# Shaping a minibinder against a Bdellovibrio CBS domain-containing protein

Let's begin with the surface the binder covered: a patch of helix and loop on a CBS domain-containing protein from an unclassified Bdellovibrio. It offered aromatic rings, flanked by lysines and exposed backbone.

The target sequence: MTAIEPAHAKDVMTKKVVTIPVGRSLEDAVEVMRDLRVRHLPIVDNQGAIVGVLTSKDFSYLKDLSKFHVETFMSVPVEWVDEDTPLRQAILRMIEKKISCLLISDERRELAGIITAEDLLWFLAQHLEKEEKKHSPLTILDVQSLDEIANQISLTGL

The starting binder, 65 residues long: MKLTEDDIQKALRLYRAFKESPDDEDVQEQYARYAANEFGLDEDELYYNFKNMSEEEFEEWLKEQ

Modelled complex:
Amino acid sequence: MTAIEPAHAKDVMTKKVVTIPVGRSLEDAVEVMRDLRVRHLPIVDNQGAIVGVLTSKDFSYLKDLSKFHVETFMSVPVEWVDEDTPLRQAILRMIEKKISCLLISDERRELAGIITAEDLLWFLAQHLEKEEKKHSPLTILDVQSLDEIANQISLTGL
Amino acid sequence: MKLTEDDIQKALRLYRAFKESPDDEDVQEQYARYAANEFGLDEDELYYNFKNMSEEEFEEWLKEQ
């Protein structure tokens, strides 16, 4: 069985992380998320620290999003792993914590990137595509292998 | 149906925002509606509890949901 290790958080993270300050309206945040096509928006305080993450929601039933502040609706705590964290460990952290977003820190403990559950699904889809190509159509040189498969099918009653 | 600790903390932030908006009943109603949708709770009960419970009573009530 092919393991995904030694892939690390830095190999799949999105490096250009857009943030929004505490005190900004939910309207501003929804606009940013729509315009930049992001579903997770880290919230920063006036000292630059990440204090939570706002996740894309259908807010259409709320009236006048300008009256609501991002920090009221954010998810806390923010989960961090370092960029050298094995991807398997990052995935298990997300499953255990029931979260869809991890922030990635660099050697200086600064924000280096973000990993989302969507990113991991895309990474998995690419891996599965590569595995499908490895099992591409048989060639004439595989005639003996076809005989072996046929014999196995007969033995299983297929 | 069962609220996680993170769900409880988010509901408490909504509770505080509700209490900090005493003069805007439309905003208060919208906090209750959002929380009801987010946590799968009854909107009218949630509005009543936001309005009438202390933070400690509300947190205890949340833990029972």
């Amino acid at each position: 069985m092919t393991a995904i290790e030694p892939a690390h958080a830095k190999d799949v993270m999105t490096k250009k992380v857009v943030t929004i300050p505490v005190g900004r309206s939910l309207e501003d945040a929804v606009e940013v998320m729509r315009d930049l096509r992001v579903r997770h928006l880290p919230i920063v305080d006036n000292q630059g620290a990440i204090v939570g993450v706002l996740t894309s929601k259908d807010f259409s039933y709320l009236k006048d999003l300008s009256k609501f502040h991002v920090e009221t609706f954010m998810s806390v705590p923010v989960e961090w792993v370092d960029e050298d964290t094995p991807l398997r460990q990052a995935i298990l952290r997300m499953i255990e914590k029931k979260i869809s977003c991890l922030l990635i820190s660099d050697e200086r403990r600064e924000l280096a990137g973000i990993i989302t559950a969507e990113d991991l699904l895309w990474f998995l889809a690419q891996h599965l595509e590569k595995e499908e190509k490895k099992h591409s159509p048989l060639t004439i040189l595989d005639v003996q292998s076809l005989d072996e498969i046929a014999n196995q099918i007969s033995l299983t009653g297929l | 149906m069962k609220l996680t600790e993170d769900d409880i903390q988010k509901a408490l932030r909504l509770y505080r925002a509700f209490k900090e908006s005493p003069d805007d009943e439309d905003v208060q109603e919208q906090y209750a509606r959002y929380a009801a949708n987010e946590f799968g709770l009854d909107e009218d009960e949630l509005y009543y509890n936001f309005k009438n419970m202390s933070e400690e009573e509300f947190e205890e009530w949340l833990k029972e949901q």

Every complex here was modelled, and every outcome predicted rather than measured. Each step mutated the best binder so far, which I'll call the reference.

## Tyrosine in place of Val27, lysine in place of Tyr31, phenylalanine in place of Tyr34

These residues on the binder's second helix together covered target Tyr61, Phe68, Phe73 and their neighbours. Here's what the mutations did: they sharply lowered predicted affinity. No reliable pose emerged, but crowding and a charge against hydrophobic rings were plausible causes.

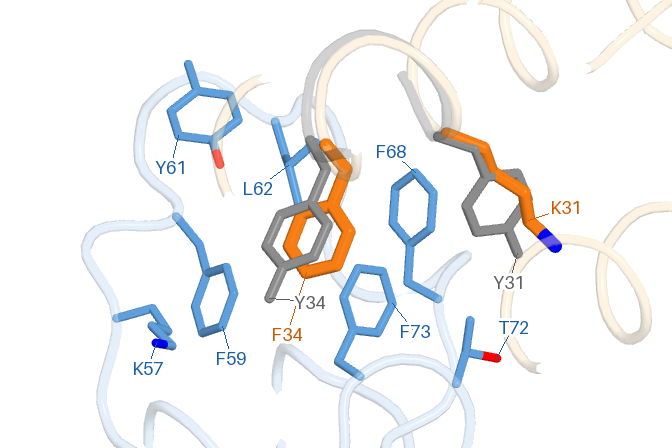
Phe34 and Lys31 overlaid on the earlier pose near target Tyr61, Phe68 and Phe73, with old side chains gray, new ones orange and target residues blue. Throughout, dashed lines are the polar contacts of just the one model drawn; a bond that most other predictions lack is treated as absent in the text.

## Isoleucine in place of Lys10, lysine in place of Arg13

From the binder's first helix, Lys10 and Arg13 hydrogen-bonded to the target backbone at Phe73 and Met74, respectively. The variant's predicted engagement faded badly. Its placement was uncertain; isoleucine's side chain cannot hydrogen-bond, and lysine perhaps lacked arginine's reach.

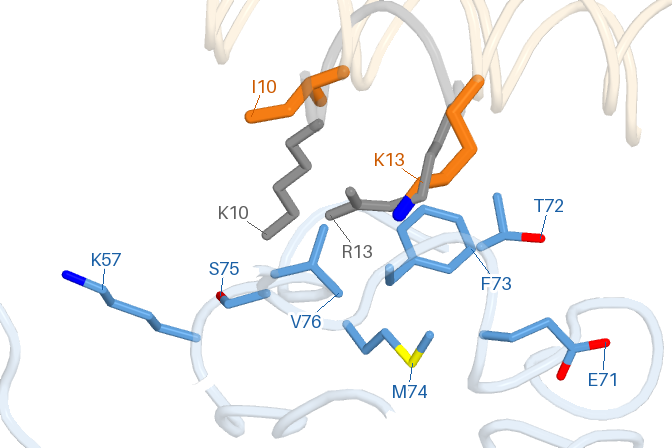
The new Lys13 and Ile10 near target Phe73 and Met74.

## Methionine in place of both Lys10 and Arg13

Besides bonding to backbone, the same pair rested against target Phe73 and Val76. The computed verdict: a greatly impaired binder. Both methionines only grazed the target, suggesting that length without hydrogen-bond donors was insufficient.

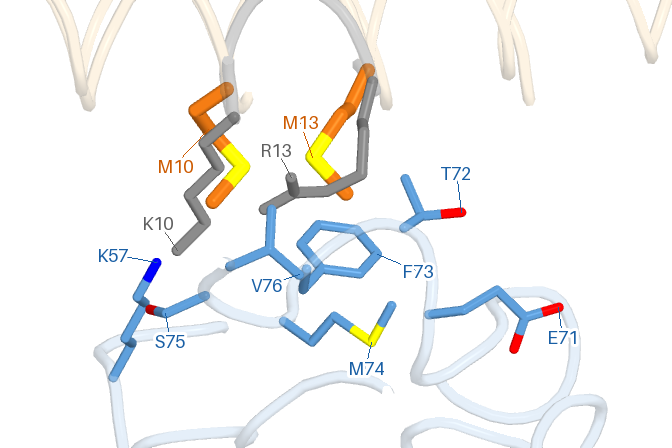
The new Met13 and Met10 near target Thr72, Phe73 and Met74.

## Lysine in place of Arg13, glutamate in place of Asn37

Arg13 held the backbone of target Met74, while Asn37, on the second helix, met target Tyr61. After these mutations, the binder was predicted to bind far more loosely. No dependable pose explained why, though losing arginine was again a suspect.

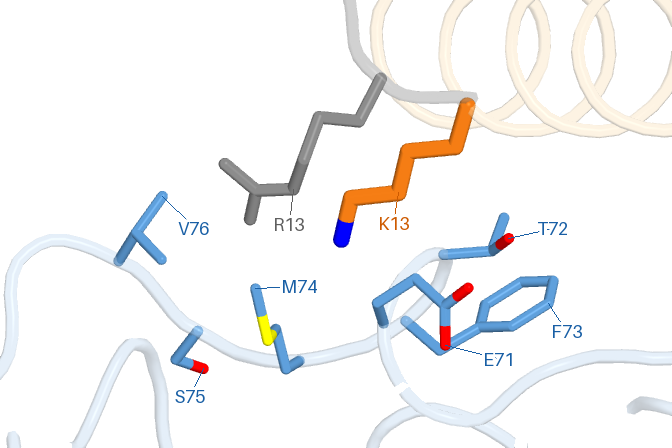
The new Lys13 near target Met74 and Val76.

## Glycine in place of Met1, lysine in place of Glu25

Neither the terminal Met1 nor the second helix's Glu25 touched the target steadily. This variant was predicted to bind better, and became the reference. The new residues made no steady contact either, and some packing elsewhere disappeared, so the contacts did not explain the gain.

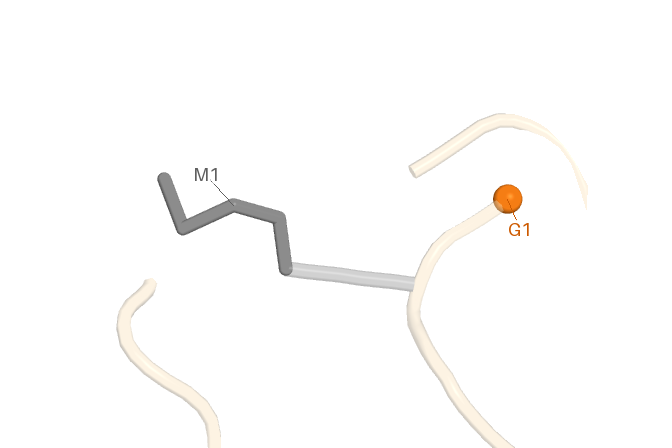
Glycine in place of Met1, with the old binder overlaid on the new pose and no target residue nearby.

## Valine in place of Lys10, histidine in place of Tyr34, methionine in place of Asn37

Lys10 and Tyr34 both met target Phe73; Tyr34 also leaned on target Tyr61, which Asn37 now only brushed. Together, these mutations lowered predicted affinity steeply. Val10 lost contact, while His34 hydrogen-bonded to target Tyr61 and Met37 lay against it. Apparently those contacts could not replace the ones given up.

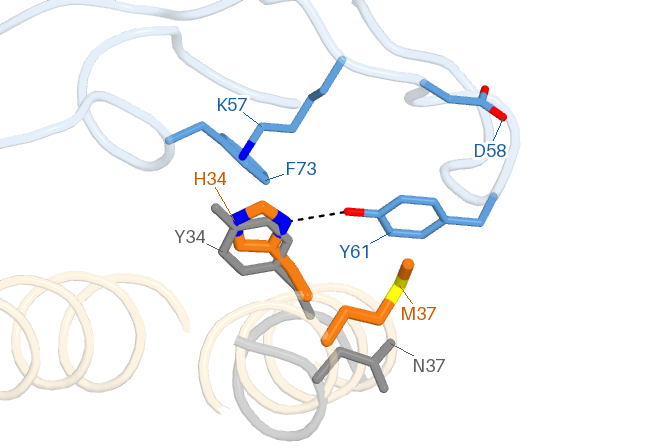
The new His34 and Met37 near target Tyr61 and Phe73.

## Arginine in place of Lys2, valine in place of Leu14, aspartate in place of Glu20

On the first helix, Leu14 touched target Thr72 and Phe73; Glu20 and the loop residue Lys2 had no steady partner. Predicted engagement remained about level, and the reference stayed. Val14 merely skimmed target Thr72 and the others remained uninvolved, suggesting that leucine's bulk was dispensable.

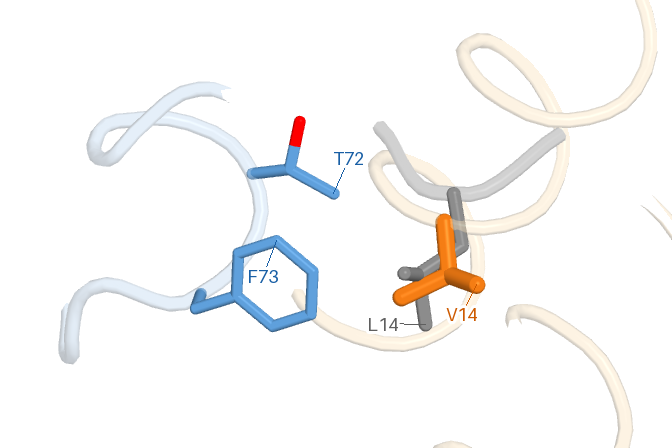
The new Val14 near target Thr72 and Phe73.

## Valine in place of Asp24, phenylalanine in place of Gln30

Asp24, in a loop, formed a salt bridge with target Lys67. Gln30, on the second helix, hydrogen-bonded to the backbone of target Lys63. The predicted verdict: severely impaired. No trustworthy pose appeared, plausibly because neither hydrophobic replacement could make those polar links.

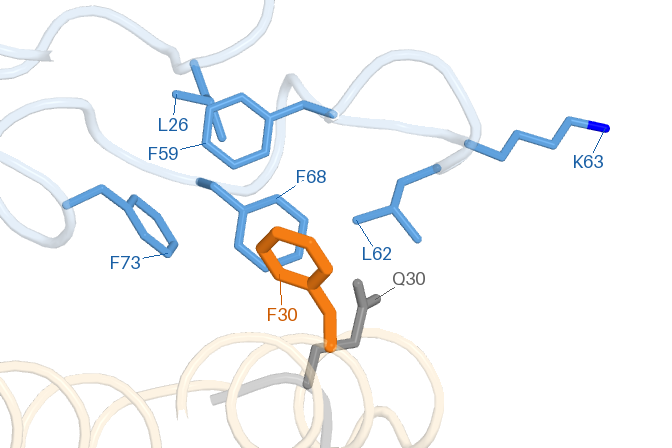
The new Phe30 near target Leu62, Lys63 and Phe68.

## Lysine in place of Arg13, phenylalanine in place of both Leu14 and Tyr34

Arg13 now bonded to the target backbone at Glu71 and Met74, while Leu14 and Tyr34 touched target Phe73. After this step, modelled binding was much looser. Both phenylalanines found packing, but Lys13 kept only the bond to target Met74, and binder Lys10 released target Phe73. Extra packing seemingly could not repay the lost hydrogen bonds.

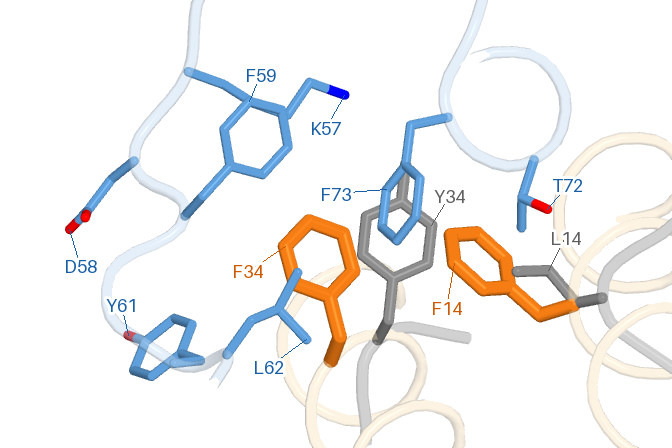
The new Phe34 and Phe14 near target Tyr61, Thr72 and Phe73.

## Valine in place of Leu14, leucine in place of Tyr31, arginine in place of Asn37

Leu14 contacted target Thr72 and Phe73, Tyr31 covered target Phe68 and Phe73, and Asn37 brushed target Tyr61. The variant bound better in the prediction, and all three mutations joined the reference. Leu31 kept both rings covered, Arg37 settled against target Tyr61, and Val14 grazed target Thr72. Since Val14 had appeared in a neutral step, leucine's fit or arginine's reach seemed the likelier cause, though neither was isolated.

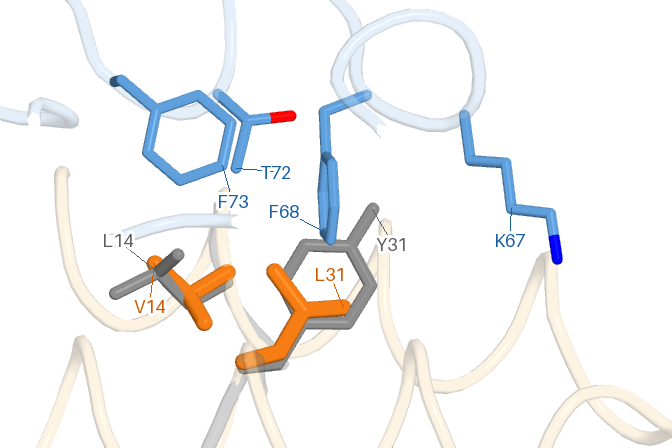
The new Leu31 and Val14 near target Phe68, Thr72 and Phe73.

## Phenylalanine in place of Asp24, tyrosine in place of Gln30, valine in place of Tyr34

Asp24 paired with target Lys67, Gln30 bonded to target Lys63, and Tyr34 rested on target Phe73. Here's what followed: predicted affinity fell a long way. The complex had no convincing pose, perhaps reflecting lost polar links and a poorer fit.

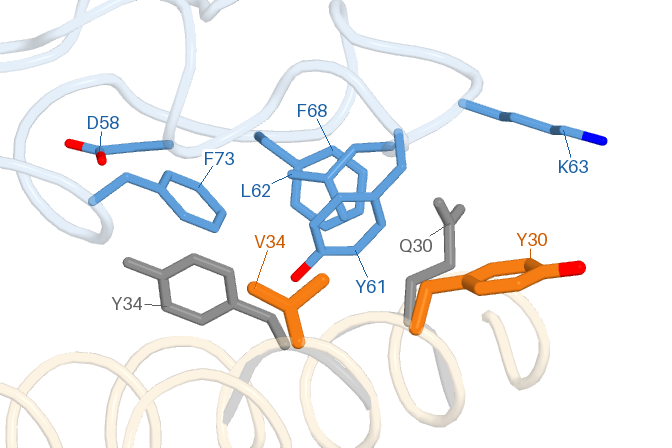
The new Tyr30 and Val34, overlaid on the earlier pose near target Lys63, Phe68 and Phe73.

## Tryptophan in place of Lys10, leucine in place of Asp24, glutamate in place of Arg33

Lys10 held target Phe73, Asp24 bridged to target Lys67, and the second helix's Arg33 skimmed target Tyr61. Computed engagement weakened greatly. Trp10 bonded to the backbone of target Thr72 and Glu33 lay against target Tyr61, but Leu24 found no partner. The missing salt bridge may have outweighed the additions.

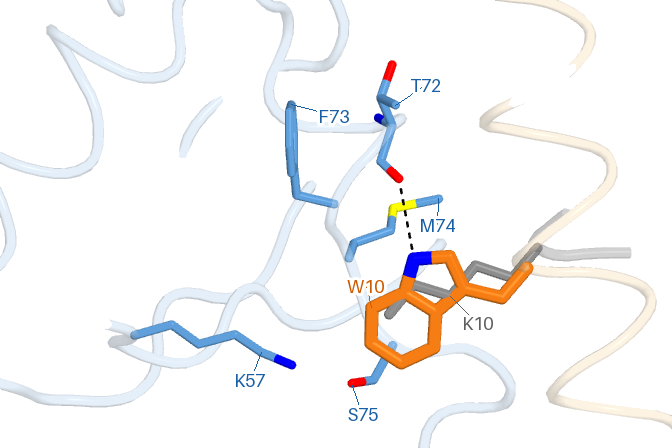
The new Trp10 near target Thr72, Phe73 and Met74.

## Asparagine in place of Asp26, serine in place of Gln30, valine in place of Arg37

Along the second helix, Asp26 sat near the like-charged target Asp64, Gln30 engaged target Leu62, Lys63 and Phe68, and Arg37 covered target Tyr61. The modelled verdict: an impaired binder. Ser30 kept the backbone bond, but Asn26 and Val37 made no steady contact. Lost packing possibly cost more than easing the repulsion gained.

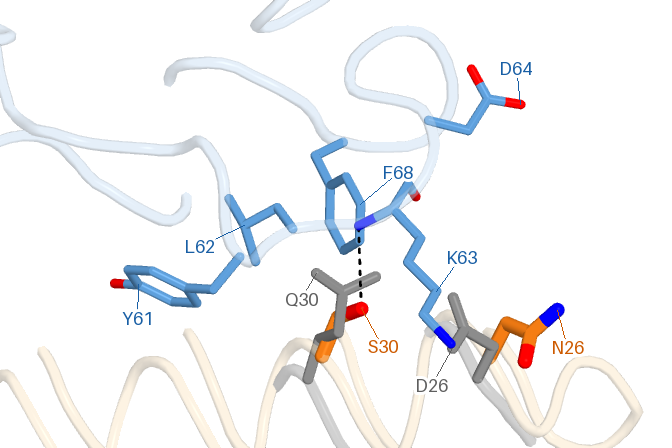
The new Ser30 and Asn26 near target Lys63, Asp64 and Phe68.

## Methionine in place of Leu31, histidine in place of Tyr34

Both old residues pressed on target Phe73, and Leu31 also on target Phe68. After the mutations, the binder was expected to hold far more loosely. Its pose was unresolved; the smaller, more polar histidine may have suited this patch poorly.

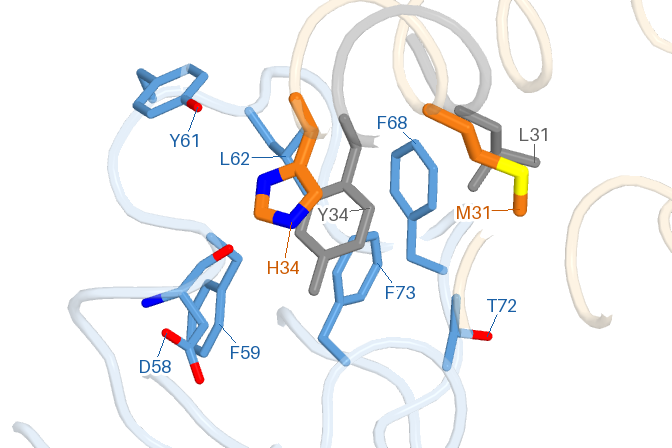
The new His34 and Met31 near target Phe68 and Phe73.

## Valine in place of Asp6, alanine in place of Lys10

On the first helix, Asp6 touched target Pro77 and Lys10 bonded to target Phe73. The variant was predicted to bind about as well, leaving the reference unchanged. Val6 made only glancing contact and Ala10 nothing steady, while binder Glu38 gained a salt bridge with target Lys57. Lys10 therefore seemed replaceable, at least here.

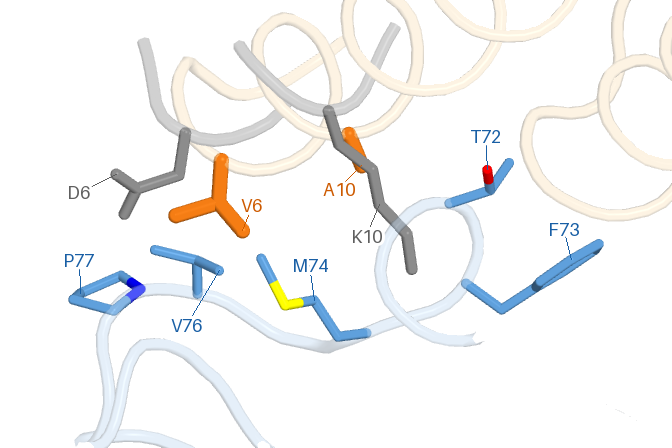
The new Ala10 and Val6 near target Phe73, Val76 and Pro77.

## Arginine in place of Asp6, glutamate in place of both Lys10 and Asp24

The old residues met target Pro77, Phe73 and Lys67, respectively. Here's what the mutations did: they lowered predicted affinity. Arg6 bonded to the target backbone at Val76 and Pro77, and Glu10 to target Ser75. Glu24 lost the salt bridge despite keeping its charge, hinting that side-chain length mattered.

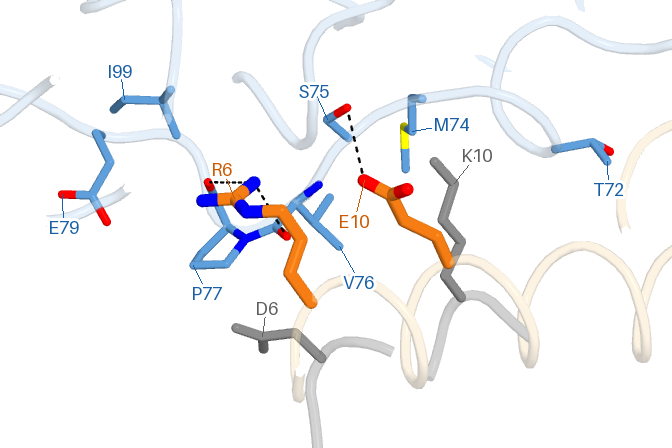
The new Arg6 and Glu10 near target Ser75, Val76 and Pro77.

## The design with Gly1, Val14, Lys25, Leu31 and Arg37

The best design overall came from the tenth step: GKLTEDDIQKALRVYRAFKESPDDKDVQEQLARYAAREFGLDEDELYYNFKNMSEEEFEEWLKEQ

It carried these five mutations, had a confidently modelled interface, and was predicted to bind far better than the start.

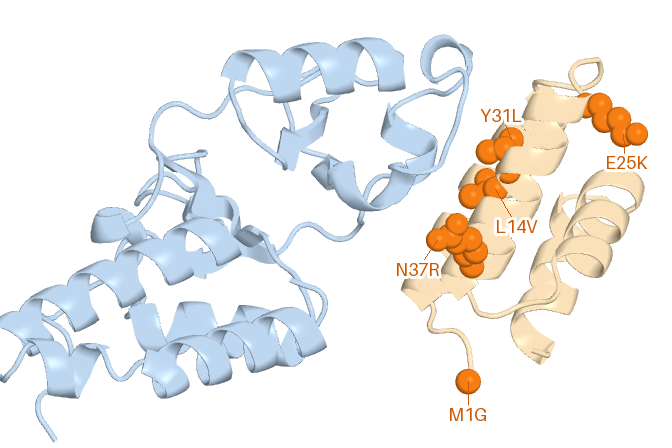
The final complex, with the target pale blue, the binder pale orange and the mutated side chains as orange spheres.

So what did this target want? Mutations always came in groups, so each preference is an inference. The predictions favored a hydrophobic centre, with binder Val27, Leu31 and Tyr34 covering target Phe68 and Phe73, and a long side chain such as Arg37 beside target Tyr61. Around it they favored polar anchors: Arg13 for the target backbone at Glu71 and Met74, Gln30 for that at Lys63, and the short, acidic Asp24 for target Lys67. Binder positions 6, 10 and 14 tolerated some change.

The predictions disfavored every variant that replaced binder Arg13, Asp24 or Tyr34, even conservatively, along with those placing a ring at position 30 or lysine at 31. Above all, they favored keeping those anchors over trading them for more hydrophobic bulk.